# Nanobody substitutions against a putative acetyltransferase from Cyanophyceae

Target sequence: MTKPQWATLSTEFIAQARQHLHYQAFVAEVAGTIVGSAGGQRFDGLYPWIFSYSDRQYGYIWGIYVEPDYRHRGIATRLTQLTVEHLRGIGCTRVVLNAAPKARPLYQRLGFIDSNLMQLDLNETKLP

Starting nanobody, numbered sequentially like the target: QVQLVESGGGSVQAGGSLRLSCAASGSTSGINMMGWYRQAPGKQRELVAAILFGEFPLYADFVKGRFTISRDNAKNTVYLQMNSLKPEDTAVYYCKAEKFDGDGPSTAIEYWGQGTQVTVSS

Predicted starting complex, target first:
Amino acid sequence: MTKPQWATLSTEFIAQARQHLHYQAFVAEVAGTIVGSAGGQRFDGLYPWIFSYSDRQYGYIWGIYVEPDYRHRGIATRLTQLTVEHLRGIGCTRVVLNAAPKARPLYQRLGFIDSNLMQLDLNETKLP
Amino acid sequence: QVQLVESGGGSVQAGGSLRLSCAASGSTSGINMMGWYRQAPGKQRELVAAILFGEFPLYADFVKGRFTISRDNAKNTVYLQMNSLKPEDTAVYYCKAEKFDGDGPSTAIEYWGQGTQVTVSS
């Protein structure tokens, strides 16, 4: 997939998420250049929607990124906190994300814990 | 111990501009974030823009480069330049300042201004 195709697909996904899932992003800038970002939305798909509505209101954070030269200054922490604040405000009761291994201590300090989600890769694993 | 005074609100036609200012006074040492939230009737208060650590402007993406946050040389005042205003920008705009004591979600001491109304008519 080329770079323009990725940009188009991302734009269409974000437009739908903004309209239907309350997507919101925050960007940090230096001299007009974005150096960090985070986004979050309601998450449909962890459970069939009928059970998710009744028991749990999940939010999902994605796209957390800070340029290497600006890391370790609290920017990622603050972007994550602001995204959680948004998700709480729209009624989410839990927030999930996929943590890069090096970022786990940051999320743990913010109160994130491991969950029970398990994954099986169907492209590389022979069936039993 | 921190007092925040907003000014610059008012009514404008769609496409117009306003500049909000927020002056902090009192025990301002240790403020690590100053910025603007807004609240429209019936909606949740939401972040618009902030300056982190006195250095890094941060924006909600819905302002799409229409708003610019800046800080005066006399470091206790932040400004929000709002251009290309739309009716959906109508809200009470609140100045917020924070003092952080760490990375945890409950460590900030928050200070809020009284709010200034911005009304954008079509």

All structures and binding effects here are model predictions, and experiments might show something different.

## Step 1: p.Leu58Tyr and p.Tyr59Asn

Problem. With the starting nanobody as the template, what do these CDR2 substitutions do?

Solution. Predicted binding is greatly reduced, and the template stays. The variant has no reliable pose. Leu58 normally rests against target Phe26, Leu79 and Leu82, a hydrophobic patch where tyrosine may be too bulky. Tyr59 bonds to target Val27 through the backbone, which asparagine could also do, but its packing on target Glu29 may be harder to replace.

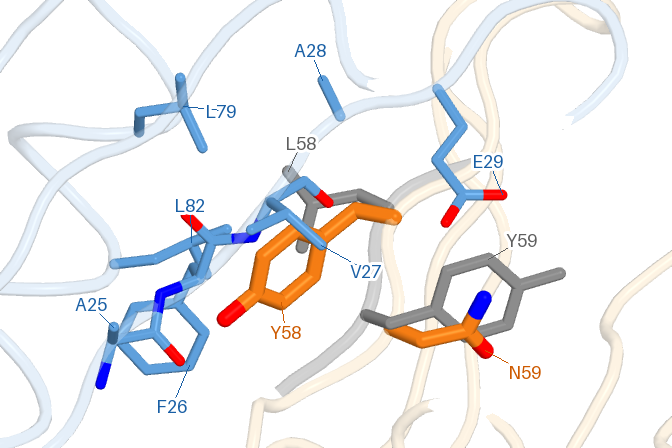
Modelled on the template's pose, p.Leu58Tyr and p.Tyr59Asn lie near target Phe26, Val27 and Leu79, with old side chains gray, new ones orange and target residues blue. Throughout, dashed lines are the polar contacts of just the one model drawn; a bond that most other predictions lack is treated as absent in the text.

## Step 2: p.Phe56Asp and p.Tyr59Phe

Problem. How does CDR2 respond to a new acid and the removal of a hydroxyl?

Solution. The variant scores far below the template and is dropped. Its placement is uncertain. Phe56 covers target Val30, Tyr70, Arg73 and Ile75, and aspartate is probably too short to replace that packing. The change at 59 is milder, though not tested alone.

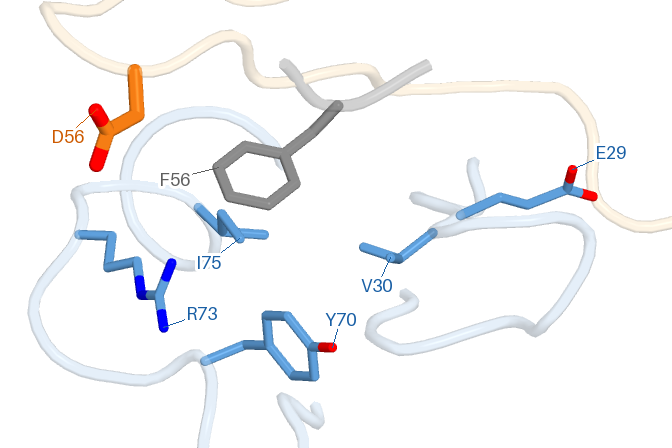
Modelled on the template's pose, p.Phe56Asp is shown with target Val30, Tyr70, Arg73 and Ile75.

## Step 3: p.Glu55Gly and p.Phe56Thr

Problem. What follows from shrinking these CDR2 neighbors?

Solution. Predicted affinity is much lower, so neither is kept. No dependable complex emerges. Glu55 only grazes target Arg73, making lost reach at 56 the likelier cause, although glycine could also loosen the loop.

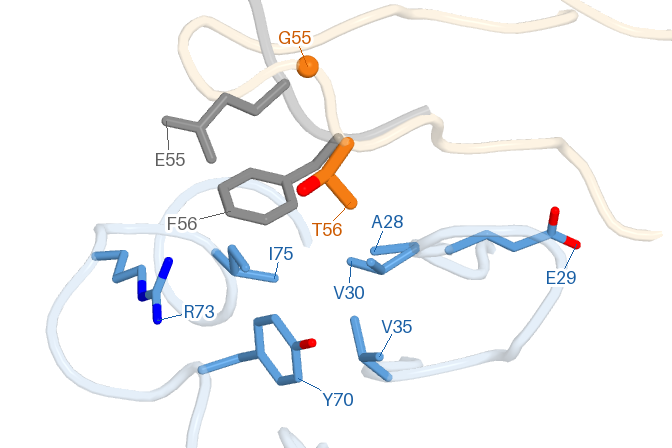
The template's pose carries p.Glu55Gly and p.Phe56Thr near target Val30, Arg73 and Ile75.

## Step 4: p.Asp103Glu and p.Pro105Tyr

Problem. What happens when these CDR3 side chains grow?

Solution. The pair is predicted to impair binding severely and is discarded. Asp103 packs on target Thr77 and forms a salt bridge with Arg109, whereas Glu103 makes no lasting contact despite its equal charge. Tyr105 touches target Thr77 in place of proline's contact with Leu110. The acid's length may matter, but replacing proline could also reshape the loop.

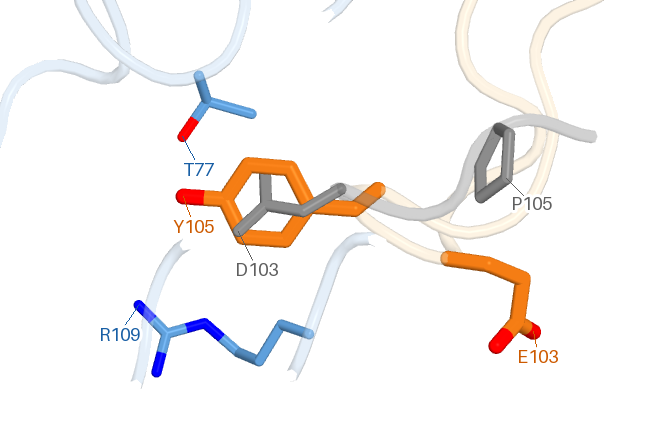
With the old binder laid onto the new pose, p.Asp103Glu and p.Pro105Tyr appear with target Thr77 and Arg109.

## Step 5: p.Lys96Leu and p.Asp103Gly

Problem. What is the effect of removing these CDR3 charges?

Solution. The variant scores far below the template, which stands. No convincing pose is found. Lys96 merely brushes target Glu85, while glycine at 103 cannot form the bridge to target Arg109. That loss is a plausible explanation shared with step 4.

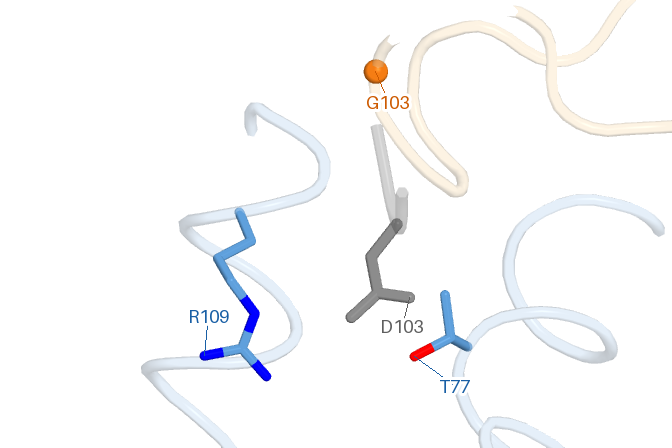
Placed in the template's pose, p.Asp103Gly is drawn with target Thr77 and Arg109.

## Step 6: p.Met33Phe and p.Pro105Phe

Problem. How do phenylalanines in CDR1 and CDR3 fare?

Solution. Predicted binding is improved, and this variant becomes the template. Met33 hardly reaches target Arg78, but Phe33 packs on both Arg78 and Leu82 of that helix. Binder Phe53 also gains contact with Arg78. Phe105 gives up proline's contact with target Leu110 and finds no stable partner. The contacts suggest that a broad ring suits position 33, though neither substitution is isolated.

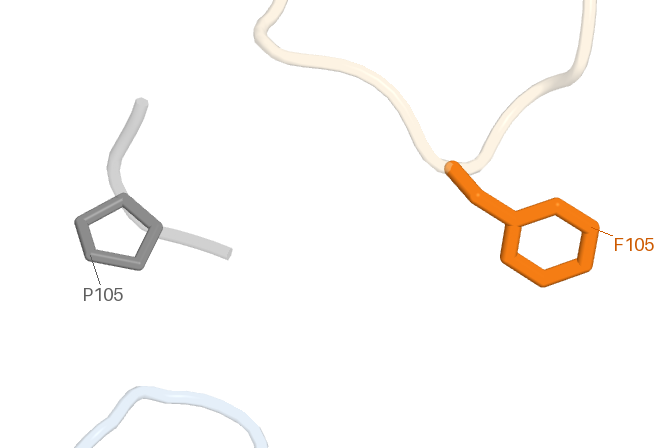
With the old binder laid onto the new pose, p.Pro105Phe has no target residue near enough to draw.

## Step 7: p.Phe33Trp and p.Leu58Asp

Problem. What comes of a larger CDR1 ring combined with a CDR2 acid?

Solution. Predicted affinity is far lower, and the template is retained. The variant cannot be placed with confidence. Trp33 could still offer a ring to target Arg78 and Leu82, but Asp58 would put a charge against target Phe26, Leu79 and Leu82. The cost of burying that charge is the likelier problem.

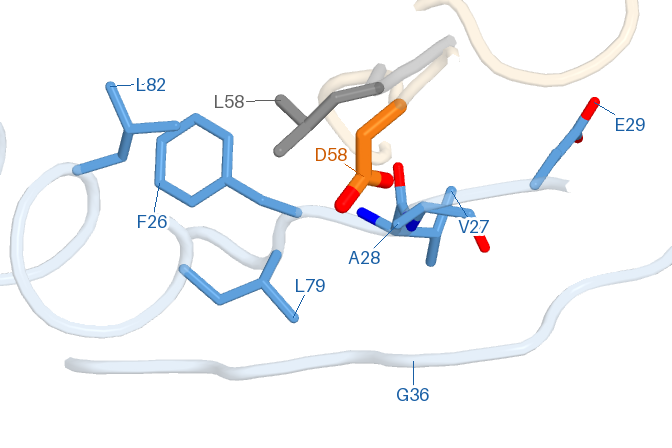
Modelled on the template's pose, p.Leu58Asp is shown with target Phe26, Leu79 and Leu82.

## Step 8: p.Phe33Tyr and p.Leu52Lys

Problem. How do a CDR1 hydroxyl and a CDR2 positive charge affect the design?

Solution. They are predicted to impair binding greatly and are left behind. The pose is unreliable. Phe33 and Leu52 both pack on target Arg78, so lysine could bring like charges together. Tyrosine's hydroxyl might also fit poorly beside target Leu82.

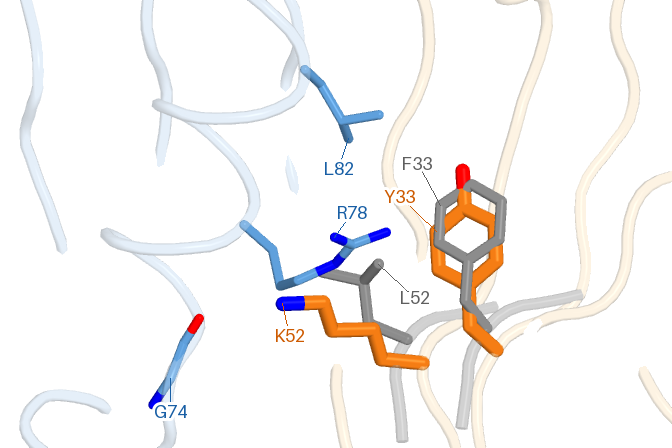
The template's pose carries p.Phe33Tyr and p.Leu52Lys near target Gly74, Arg78 and Leu82.

## Step 9: p.Leu52Gly and p.Phe56Arg

Problem. What if CDR2 loses one side chain and gains an arginine?

Solution. Predicted binding is sharply reduced, leaving the template in place. No trustworthy pose results. Glycine removes Leu52's packing on target Arg78. Arginine replaces the ring lying on target Val30, Tyr70 and Ile75 with a positive charge near Arg73. Either could be responsible.

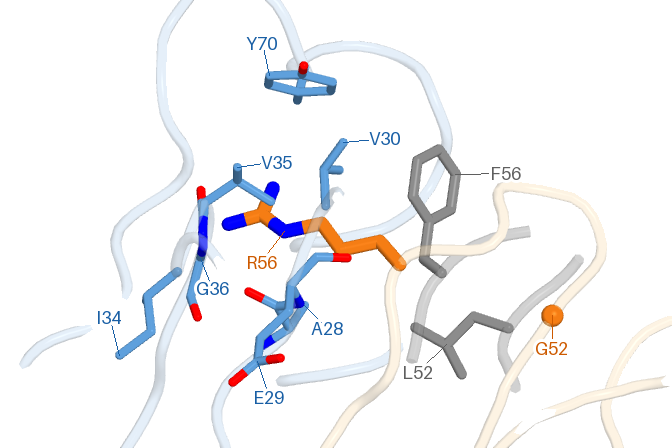
Placed in the template's pose, p.Leu52Gly and p.Phe56Arg appear with target Glu29, Val30 and Tyr70.

## Step 10: p.Leu58Trp and p.Tyr59Asn

Problem. How does tryptophan at 58 fare alongside asparagine at 59 in CDR2?

Solution. The pair scores far below the template and is set aside. Its binding mode is unresolved. Tryptophan may crowd leucine's site on target Phe26, Leu79 and Leu82. However, Asn59 is also present in step 1, so disturbed packing on target Glu29 could explain both results.

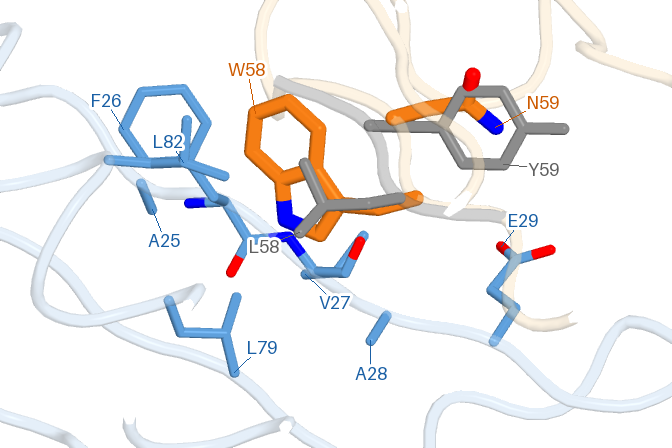
Modelled on the template's pose, p.Leu58Trp and p.Tyr59Asn lie near target Phe26, Glu29 and Leu82.

## Step 11: p.Pro57Leu and p.Leu58Ile

Problem. What do these aliphatic substitutions in CDR2 do?

Solution. Predicted affinity is higher, and both enter the template. Leu57 keeps proline's backbone hydrogen bond with target Glu29. Ile58 retains target Leu79 and trades Phe26 and Leu82 for Ala28. Elsewhere, binder Phe105 gains packing on target Thr77 and Leu106, while binder Phe53 leaves Arg78. Both new residues suit an extended backbone, which may help CDR2 pair with the target strand; their separate contributions are unknown.

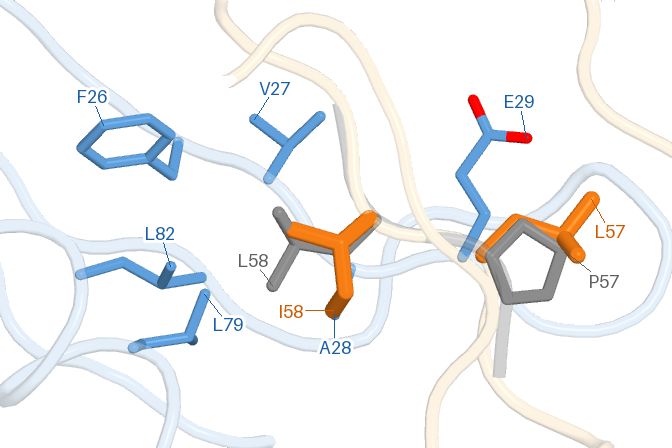
The substitutions p.Pro57Leu and p.Leu58Ile are shown with target Phe26, Ala28, Glu29 and Leu79.

## Step 12: p.Leu52Ile and p.Phe100Tyr

Problem. How do these conservative changes in CDR2 and CDR3 compare with the template?

Solution. Predicted binding is essentially unchanged, and neither is adopted. Both positions still pack on target Arg78, and Tyr100 adds a hydrogen bond to it. Binder Phe56 and Ile58 gain packing, but Phe33 leaves target Leu82, Phe53 leaves Gly74, and Glu55 loses the salt bridge it has with Arg73 in the template. Gains and losses may cancel.

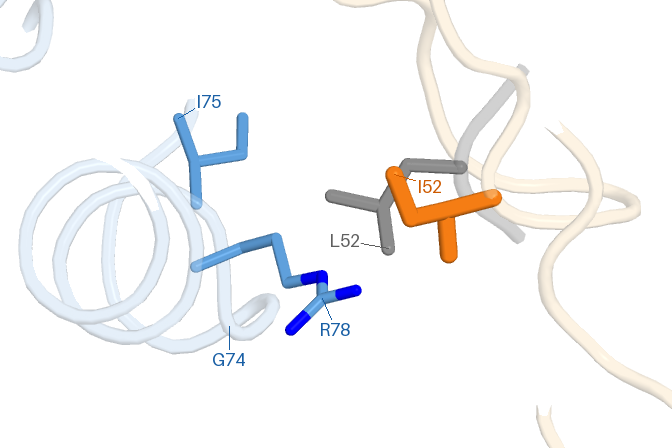
The substitution p.Leu52Ile is drawn with target Gly74, Ile75 and Arg78.

## Step 13: p.Phe53Tyr and p.Phe56Glu

Problem. What happens when both CDR2 phenylalanines become more polar?

Solution. The variant scores about level with the template, which stays. Tyr53 loses contact with target Gly74. Glu56 gives up target Tyr70 but still packs on Val30 and Ile75, and forms a salt bridge with Arg73 as binder Glu55 loses its own. Ile58 gains target Leu82, while CDR3 loses contacts with target Gln81 and Leu106. Glutamate's extra length may let it combine packing and charge pairing where aspartate cannot.

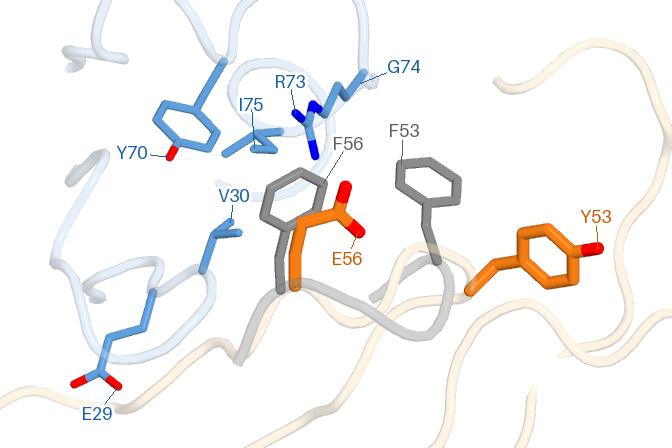
The substitutions p.Phe53Tyr and p.Phe56Glu appear with target Val30, Arg73, Gly74 and Ile75.

## Step 14: p.Gly30Ser and p.Phe105Tyr

Problem. What does adding hydroxyls to CDR1 and CDR3 do?

Solution. Predicted affinity is about the same, so the template continues. Neither residue at 30 engages the target. Phe105 packs on target Thr77, Leu106, Arg109 and Leu110, whereas Tyr105 keeps only Thr77. That packing seems dispensable, which shifts suspicion in step 4 toward Glu103.

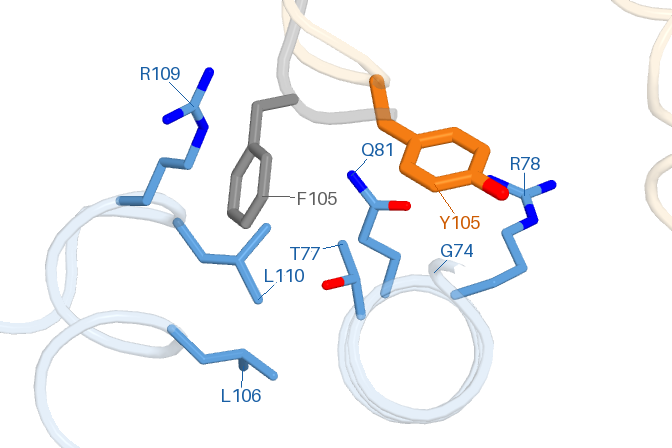
The substitution p.Phe105Tyr is shown with target Thr77, Leu106, Arg109 and Leu110.

## Step 15: p.Phe33Trp and p.Phe105Glu

Problem. How does tryptophan in CDR1 fare with glutamate in CDR3?

Solution. Predicted binding is effectively unchanged, and the pair is not carried forward. Trp33 preserves packing on target Arg78 and Leu82, pointing to Asp58 as the trouble in step 7. Glu105 holds none of phenylalanine's contacts, binder Phe53 leaves target Gly74, and binder Gly104 loses its backbone bond to Gln81. The contacts do not explain why these losses cost so little.

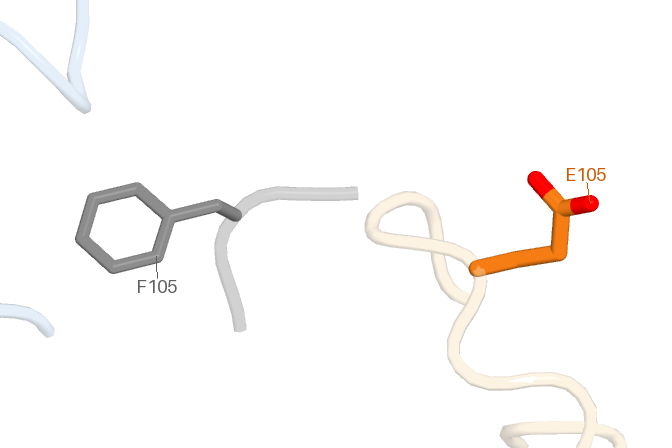
With the old binder laid onto the new pose, p.Phe105Glu has no target residue within drawing range.

## Step 16: p.Phe56Tyr and p.Phe100Tyr

Problem. What is the effect of tyrosines at these CDR2 and CDR3 positions?

Solution. The variant scores on a par with the template, which is kept. Tyr56 still covers target Val30, Tyr70 and Ile75, and now hydrogen-bonds to Arg73. Tyr100 only skims target Arg78, Glu55 loses its bridge to Arg73, and Phe105 leaves Leu106. The new bond may simply offset these losses.

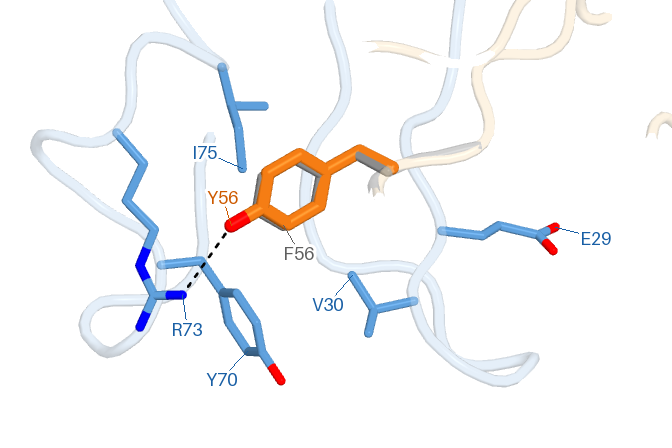
The substitution p.Phe56Tyr is drawn with target Val30, Tyr70, Arg73 and Ile75.

## The final design

The best design is the template from step 11, carrying p.Met33Phe, p.Pro57Leu, p.Leu58Ile and p.Pro105Phe. It scores far above the start, and its interface is predicted with confidence.

Final sequence: QVQLVESGGGSVQAGGSLRLSCAASGSTSGINFMGWYRQAPGKQRELVAAILFGEFLIYADFVKGRFTISRDNAKNTVYLQMNSLKPEDTAVYYCKAEKFDGDGFSTAIEYWGQGTQVTVSS

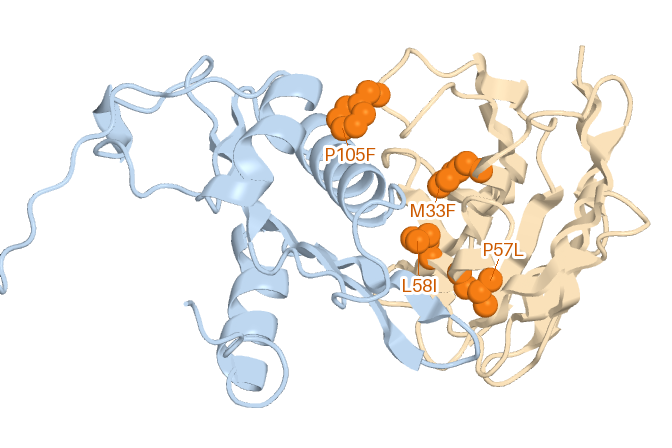
The whole final complex shows the target in pale blue and the binder in pale orange, with side chains that differ from the start as orange spheres.

## What this target wants

The predictions favor backbone pairing of binder residues 57, 59 and 61 with the target strand at Glu29, Val27 and Ala25. Alongside it, they favor a compact hydrophobic residue at binder 58 and a long or aromatic one at 56, covering target Val30 and Ile75.

Against the target helix bearing Arg78 and Leu82, they favor phenylalanine or tryptophan at binder 33, leucine or isoleucine at 52, and a ring at 100. Binder Asp103 pairs with target Arg109 and appears worth keeping, while 105 tolerates varied side chains. The salt bridges from binder Asp61 to target Arg18 and binder Glu98 to Arg78 persist untested, as do the framework contacts of Tyr37 with target Glu85 and Leu47 with Phe26 and Leu82.

The predictions disfavor aspartate or large rings at binder 58, short polar residues or arginine at 56, lysine or glycine at 52, and replacing Tyr59 or Asp103. Each warning comes from paired substitutions, so the blame on any single residue remains an inference.